# Changing a nanobody against an SCP2 sterol-binding domain

The target was an SCP2 sterol-binding domain-containing protein from Pseudomonadota.

Target sequence: MSIDSIIQGLQGKLSGLGLARRIKIDLGSDGILLIDGTAKPPAISRADGPADVTLTTDSSVLQEILAGDLNAQMAFMTGKLKIDGDMALAMQLGQALG

Starting nanobody, numbered sequentially: QVQLVETGGGLVQAGGSLRLSCAASGNISLIGSMGWFRQAPGKQRELVAAITRRGRPHYADSVKGRFTISRDNTKGSVYLQMNSLKPEDTAVYYCAADVRIPGEPPGLYWGRGTQVTVSS

Predicted structure:
């Protein structure tokens, strides 16, 4: 399981979205991903920074979501995908991730 | 489309066991992850357990070690073995399936629910 494959999956899921906001994904020991939705297409980097919402999850859980093996709403409701910040943005992102 | 029907609910004494079953019908090849949710009176629906398309389980903290989720992809079925039941497990239990229809947004399909009552 690689962070590069996670970035590729995120780019595919988010490429058509006009998020206009910044999203942080905290993968714990695997690092932090910053999604700059003000860019077109959204820019994804291995960086920490200010964000309107922070998603916290294991990289394995995120990989399962991106592969379509785990529904994002189910992951959230088990506590395996935690959200801090703008909930409306989080719901929009959850719909895009699937 | 996909329809989900739960069975196996009922009344059981604390410390007892129940096994819930959920049968899917229709186009089961479109089913991804599946799960069990529950809703007690006056409370919001909460996830109990989810199982990925490839069979990896995920559990709510409150049921870890007591409940086991499993699935049979050839039948489109999901099961919940509930052991060491407590009165706080009393709820309507709903089966849910992530059905991925091409050209439609992702969403969960729900069964009608089955009542589980745990008496002390």

All structures and binding outcomes described here were computed, not measured.

## Serine in place of Thr52

The nanobody's Thr52, in CDR2, rested against the target's Asp69 and Leu70. With serine there, predicted binding was essentially unchanged. Ser52 gave up that packing but hydrogen-bonded to the target's Glu64, while CDR3 lost contacts with the target's Asn71 and Gly98. Gains and losses may have cancelled, and the starting design stayed.

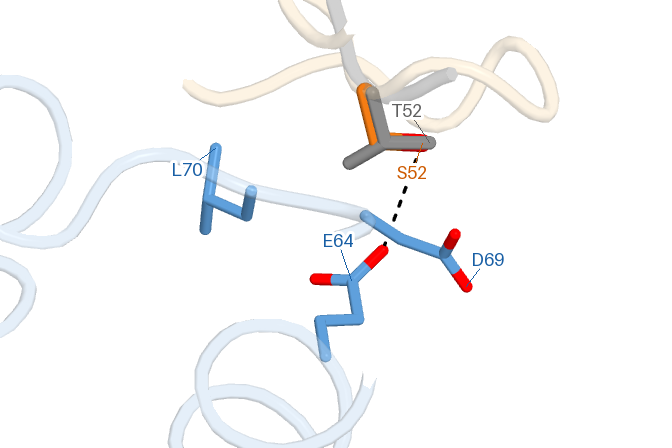
Serine in place of Thr52 near target Glu64, Asp69 and Leu70, with the old side chain gray, the new one orange and target residues blue. These views use one predicted model apiece and draw its polar contacts as dashes; some don't hold up in repeat predictions, and the text doesn't count them.

## Lysine in place of Arg54, histidine in place of Tyr59, glutamine in place of Asp98

In CDR2, Arg54 formed a salt bridge with the target's Asp69, and Tyr59 grazed its Lys80. Asp98, in CDR3, hydrogen-bonded to the target's Asn71. Computed binding went down sharply. The variant had no reliable pose, leaving no contacts to show which change was responsible, and it was dropped.

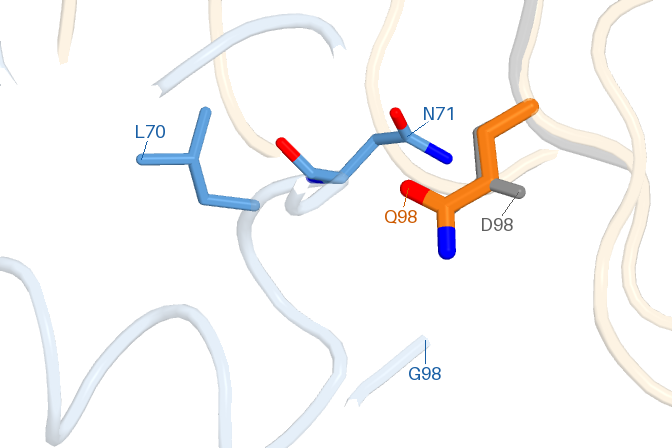
Glutamine in place of Asp98, overlaid on the earlier pose near target Leu70, Asn71 and Gly98.

## Histidine in place of Gly32

Gly32, in CDR1, had no consistent contact with the target. Histidine was predicted to be tolerated, without clear benefit. It hydrogen-bonded to the backbone of the target's Gly68, but the nanobody's Asp98 lost its bond to the target's Asn71, perhaps offsetting the gain. The change was set aside.

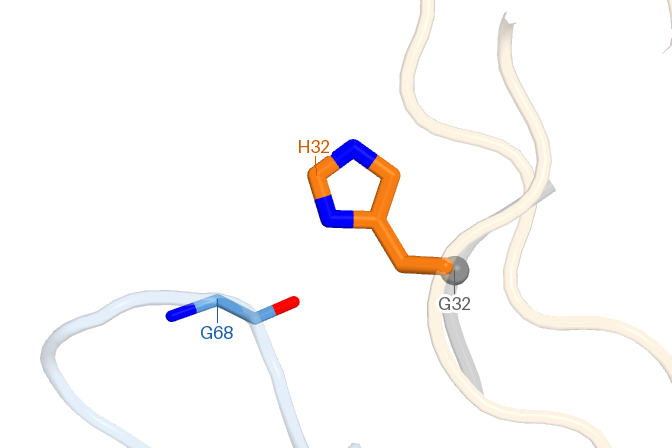
Histidine in place of Gly32, beside target Gly68.

## Lysine in place of Arg53

Arg53, in CDR2, held the target's Asp69 through packing, a salt bridge and a hydrogen bond between the backbones. The predicted effect of lysine was neutral. Only the backbone bond survived, suggesting that the salt bridge was dispensable here. The starting design remained the best so far.

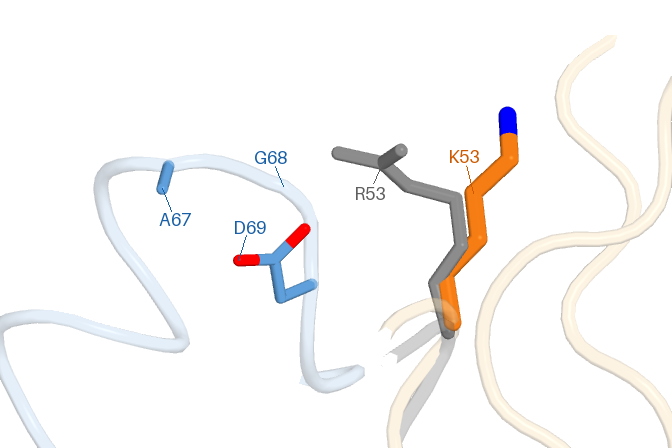
Lysine in place of Arg53, near target Ala67, Gly68 and Asp69.

## Leucine in place of Ala96

Ala96, at the base of CDR3, scarcely reached the target's Met74. Leucine was predicted to be advantageous. It packed against that methionine, probably filling space that alanine left open beside a flexible, nonpolar side chain. The nanobody's His58 also gained packing on the target's Lys80, although its Arg56 and Arg100 lost some. This variant became the best design so far.

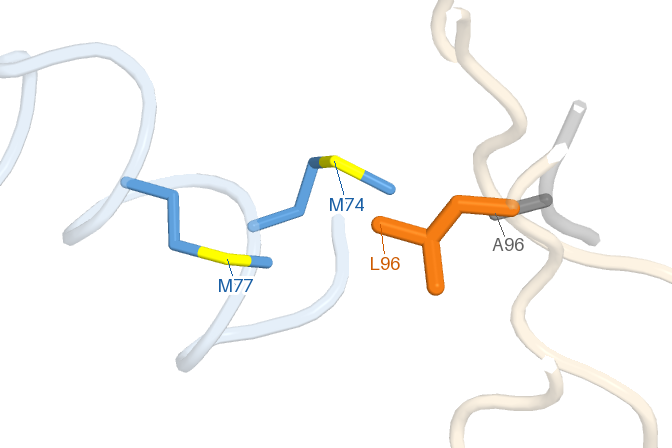
Leucine in place of Ala96, near target Met74 and Met77.

## Leucine in place of Arg56, valine in place of Asp98, tyrosine in place of Arg100

Arg56, in CDR2, made a salt bridge with the target's Glu64. In CDR3, Asp98 bonded to the target's Asn71, and Arg100 brushed its Gly68 and Gly98. Predicted binding was greatly reduced, and no dependable pose emerged. Putting nonpolar side chains opposite polar partners was a plausible cause, though the changes could not be separated. None was kept.

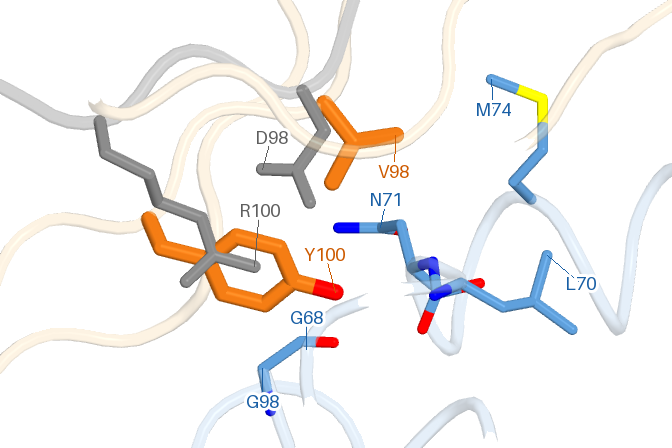
Tyrosine in place of Arg100 and valine in place of Asp98, overlaid on the earlier pose near target Gly68, Asn71 and Gly98.

## Valine in place of Arg56

This variant altered only the nanobody's Arg56, the salt-bridge partner of the target's Glu64. The change was predicted to be severely damaging and was discarded. No convincing pose remained. Short, uncharged valine cannot pair with a carboxylate, so the arginine was probably an anchor, and its loss might also have sufficed to explain the preceding variant.

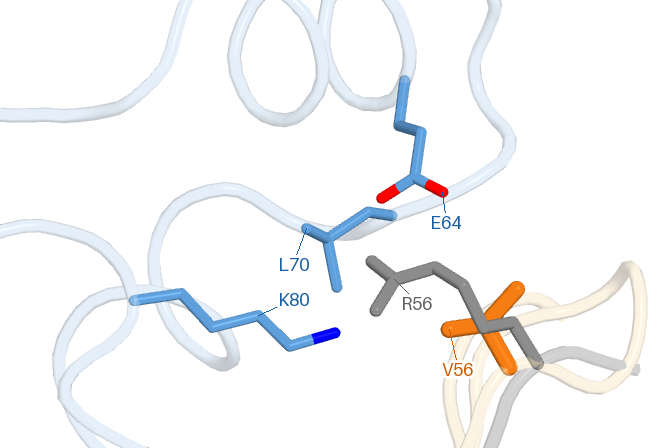
Valine in place of Arg56, near target Glu64, Leu70 and Lys80.

## Histidine in place of Gly32, valine in place of Ala50

The nanobody's Gly32 still lacked a steady partner, while Ala50, in CDR2, now only skimmed the target's Met74 and Thr78. Computed binding went up, and both changes were carried forward. His32 again bonded to the backbone of the target's Gly68, and Val50 packed on Met74 and Thr78. The nanobody's Arg53 lost its salt bridge. Since histidine alone had been neutral earlier, fuller nonpolar packing by valine was the likelier explanation, though valine was never introduced alone.

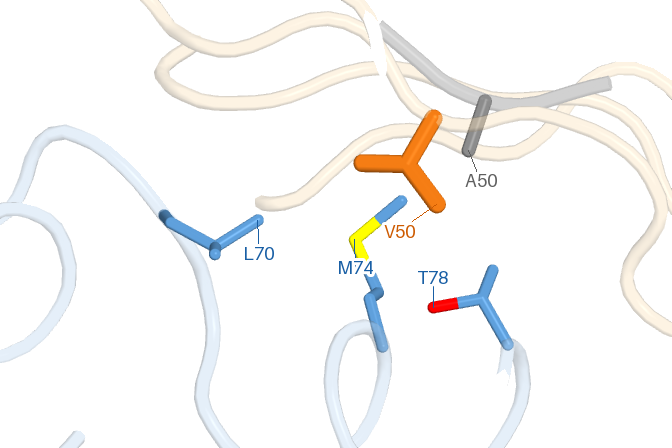
Valine in place of Ala50, near target Leu70, Met74 and Thr78.

## Serine in place of Thr52, with His32, Val50 and Leu96 present

In the best design so far, Thr52 still lay against the target's Asp69 and Leu70. Serine left predicted binding about where it was. It kept the Asp69 packing and exchanged Leu70 for a hydrogen bond to the target's Glu64, apparently an even trade. Threonine stayed.

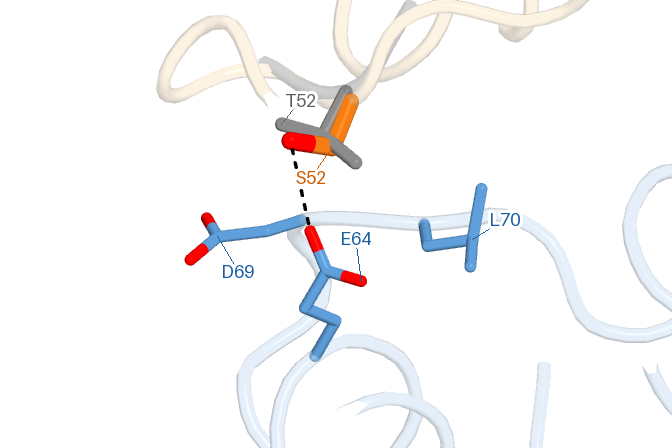
Serine in place of Thr52, near target Glu64, Asp69 and Leu70.

## Glutamate in place of Gly35, glutamine in place of Thr52, tyrosine in place of Arg56

Gly35, in CDR1, lay just within reach of the target's Met74. The nanobody's Thr52 packed on the target's Asp69 and Leu70, and its Arg56 bonded to the target's Ser60 and Glu64. The predicted effect was strongly negative, with no trustworthy pose, and the variant was dropped. Losing the arginine was an obvious suspect, but a charge beside Met74 or crowding at position 52 could have contributed.

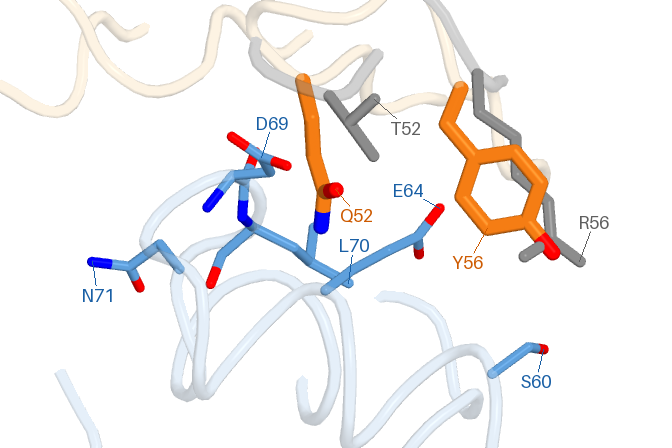
Glutamine in place of Thr52 and tyrosine in place of Arg56, overlaid on the earlier pose near target Ser60, Glu64, Asp69 and Leu70.

## Serine in place of Thr52, lysine in place of Arg54, threonine in place of Gly107

The nanobody's Thr52 and Arg54 both leaned on the target's Asp69, the arginine through a salt bridge, and Thr52 also touched the target's Leu70. Gly107, in CDR3, had no lasting contact. Predicted binding was improved, making this the best design so far.

Ser52 bonded to the target's Glu64, Lys54 preserved the salt bridge, and Thr107 made no steady contact. Nearby, the nanobody's Arg100 settled against the target's Gly68, while its Leu108 left the target's Gln73. Serine alone had been neutral, and the contacts did not clearly explain the gain.

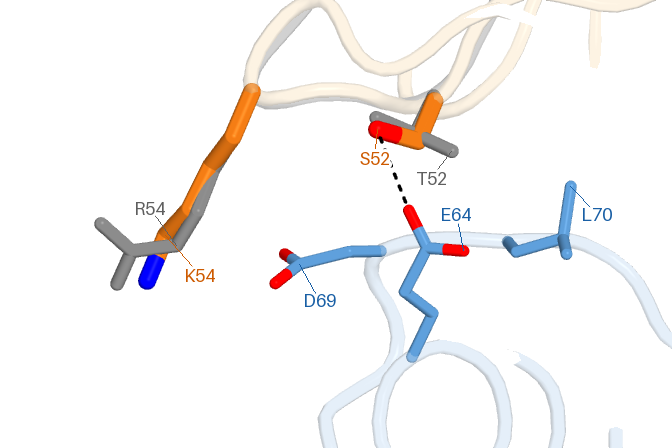
Serine in place of Thr52 and lysine in place of Arg54, near target Glu64, Asp69 and Leu70.

## Lysine in place of Ser33, glycine in place of Ser52, leucine in place of Asp98

Ser33, in CDR1, nestled against the target's Leu70 and Met74 and bonded to its Asn71 backbone. The nanobody's Ser52 bonded to the target's Glu64, and its Asp98 packed on Asn71. Computed binding fell steeply, and the variant, which could not be placed reliably, was not kept. Lysine may have been too long for the site at position 33, but both serine hydroxyls and the aspartate were lost together.

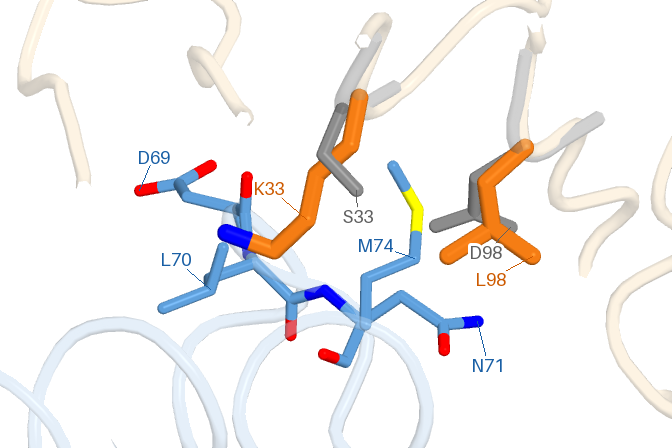
Lysine in place of Ser33 and leucine in place of Asp98, overlaid on the earlier pose near target Leu70, Asn71 and Met74.

## Lysine in place of Arg56, arginine in place of Tyr59, glycine in place of Asp98

The nanobody's Arg56 engaged the target's Ser60 and Glu64, its Tyr59 backbone bonded to the target's Lys80, and its Asp98 touched the target's Asn71. This combination was predicted to be highly damaging and was set aside. The pose became uncertain even with a positive charge retained at position 56. Arginine's branched hydrogen-bonding group may matter there, although either accompanying change could have been responsible.

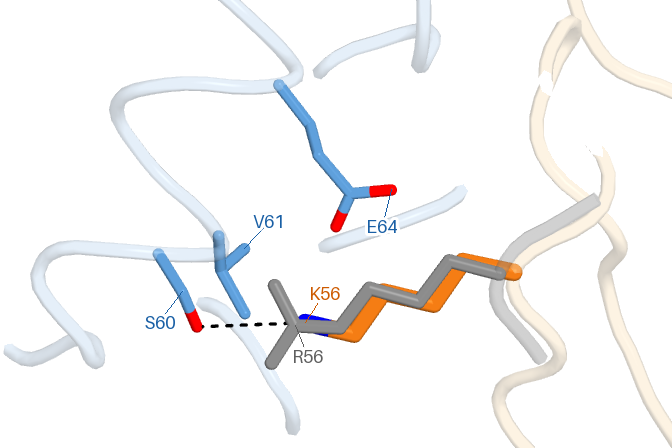
Lysine in place of Arg56, near target Ser60, Val61 and Glu64.

## Alanine in place of His58, arginine in place of Tyr59, tyrosine in place of Leu96

His58, in CDR2, bonded to the target's Glu64 and packed on its Leu70 and Lys80. The nanobody's Tyr59 backbone also held Lys80, and its Leu96 lay on the target's Met74. Predicted binding was drastically reduced, no credible pose was found, and the variant was dropped. Alanine probably could not replace the histidine's contacts, and Arg59 may have repelled Lys80, but neither effect was isolated.

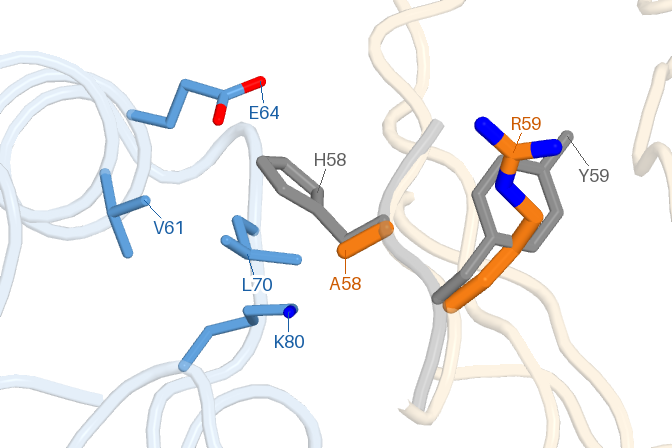
Alanine in place of His58 and arginine in place of Tyr59, overlaid on the earlier pose near target Glu64, Leu70 and Lys80.

## Alanine in place of Val50, arginine in place of Lys54, alanine in place of Leu96

These changes restored starting residues in the nanobody. Val50 had packed on the target's Met74 and Thr78, Leu96 on Met74, and Lys54 had paired with the target's Asp69. Computed binding went down by a wide margin, so the best design so far stood.

Arg54 kept the salt bridge, but Ala50 lost Thr78, and Ala96 hardly reached Met74. The nanobody's Leu108 also left that methionine, and its Tyr59 lost the bond to the target's Lys80. Thinner packing around Met74 was the likeliest cause, consistent with the earlier gain from leucine alone.

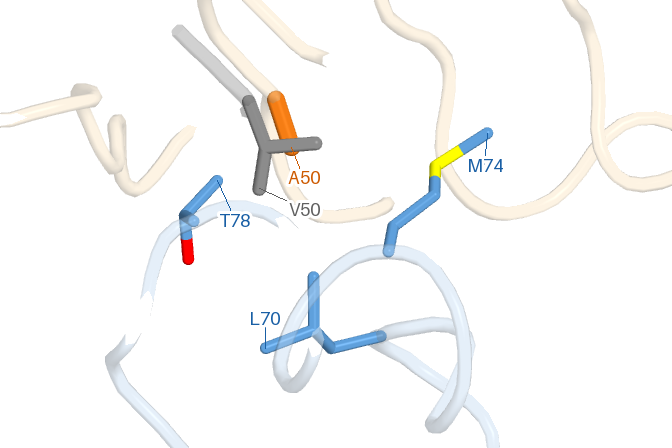
Alanine in place of Val50, near target Leu70, Met74 and Thr78.

## Aspartate in place of Tyr59, tyrosine in place of Leu96

The nanobody's Tyr59 bonded through its backbone to the target's Lys80, and its Leu96 packed on the target's Met74. The predicted effect was negative, and neither change was kept. Despite its opposite charge, Asp59 barely met Lys80. Tyr96 still packed on Met74, and the nanobody's Phe37 gained contact with the target's Met74 and Met77, but its Ser33 lost the target's Leu70 and Asn71. The larger ring may have shifted the interface, though the aspartate could equally have been responsible.

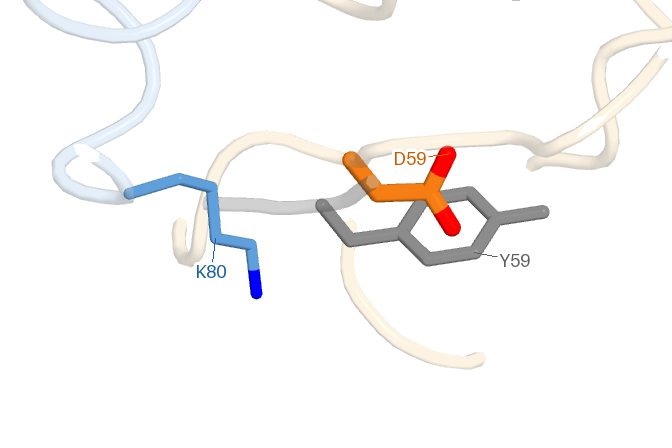
Aspartate in place of Tyr59, beside target Lys80.

## What the predictions favor against this target

The best design overall carried His32, Val50, Ser52, Lys54, Leu96 and Thr107. Its predicted binding was greatly improved over the start, with moderate confidence in the modelled interface.

Final sequence: QVQLVETGGGLVQAGGSLRLSCAASGNISLIHSMGWFRQAPGKQRELVAVISRKGRPHYADSVKGRFTISRDNTKGSVYLQMNSLKPEDTAVYYCLADVRIPGEPPTLYWGRGTQVTVSS

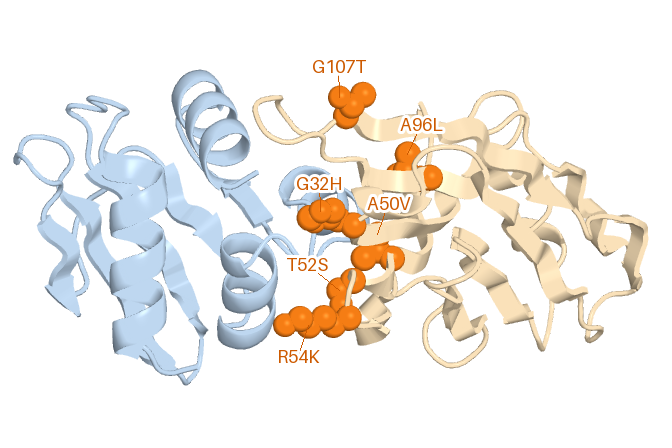
The final complex, with the target pale blue, the nanobody pale orange and side chains that differ from the start as orange spheres.

The predictions favored covering the target's helical patch of Met74, Met77 and Thr78 with aliphatic side chains. The nanobody's Leu47 and Leu108 contributed, and Val50 and Leu96 appeared to fill gaps left by alanine. Leucine at position 96 had the most direct support, while tyrosine there appeared only in poorer variants.

Along the polar edge, the predictions favored keeping the nanobody's Arg56 opposite the target's Glu64, with His58 and a small hydroxyl side chain at position 52 alongside. The target's Asp69 was met by a positive charge at nanobody position 54 and by the backbone of position 53, where arginine and lysine served about equally.

The clearest things to avoid were removing the nanobody's Arg56 and shrinking its side chains around the target's Met74. Keeping the nanobody's Ser33, His58, Tyr59 and Asp98 also looked prudent: every variant replacing one of them had reduced predicted binding, although always in company with other changes.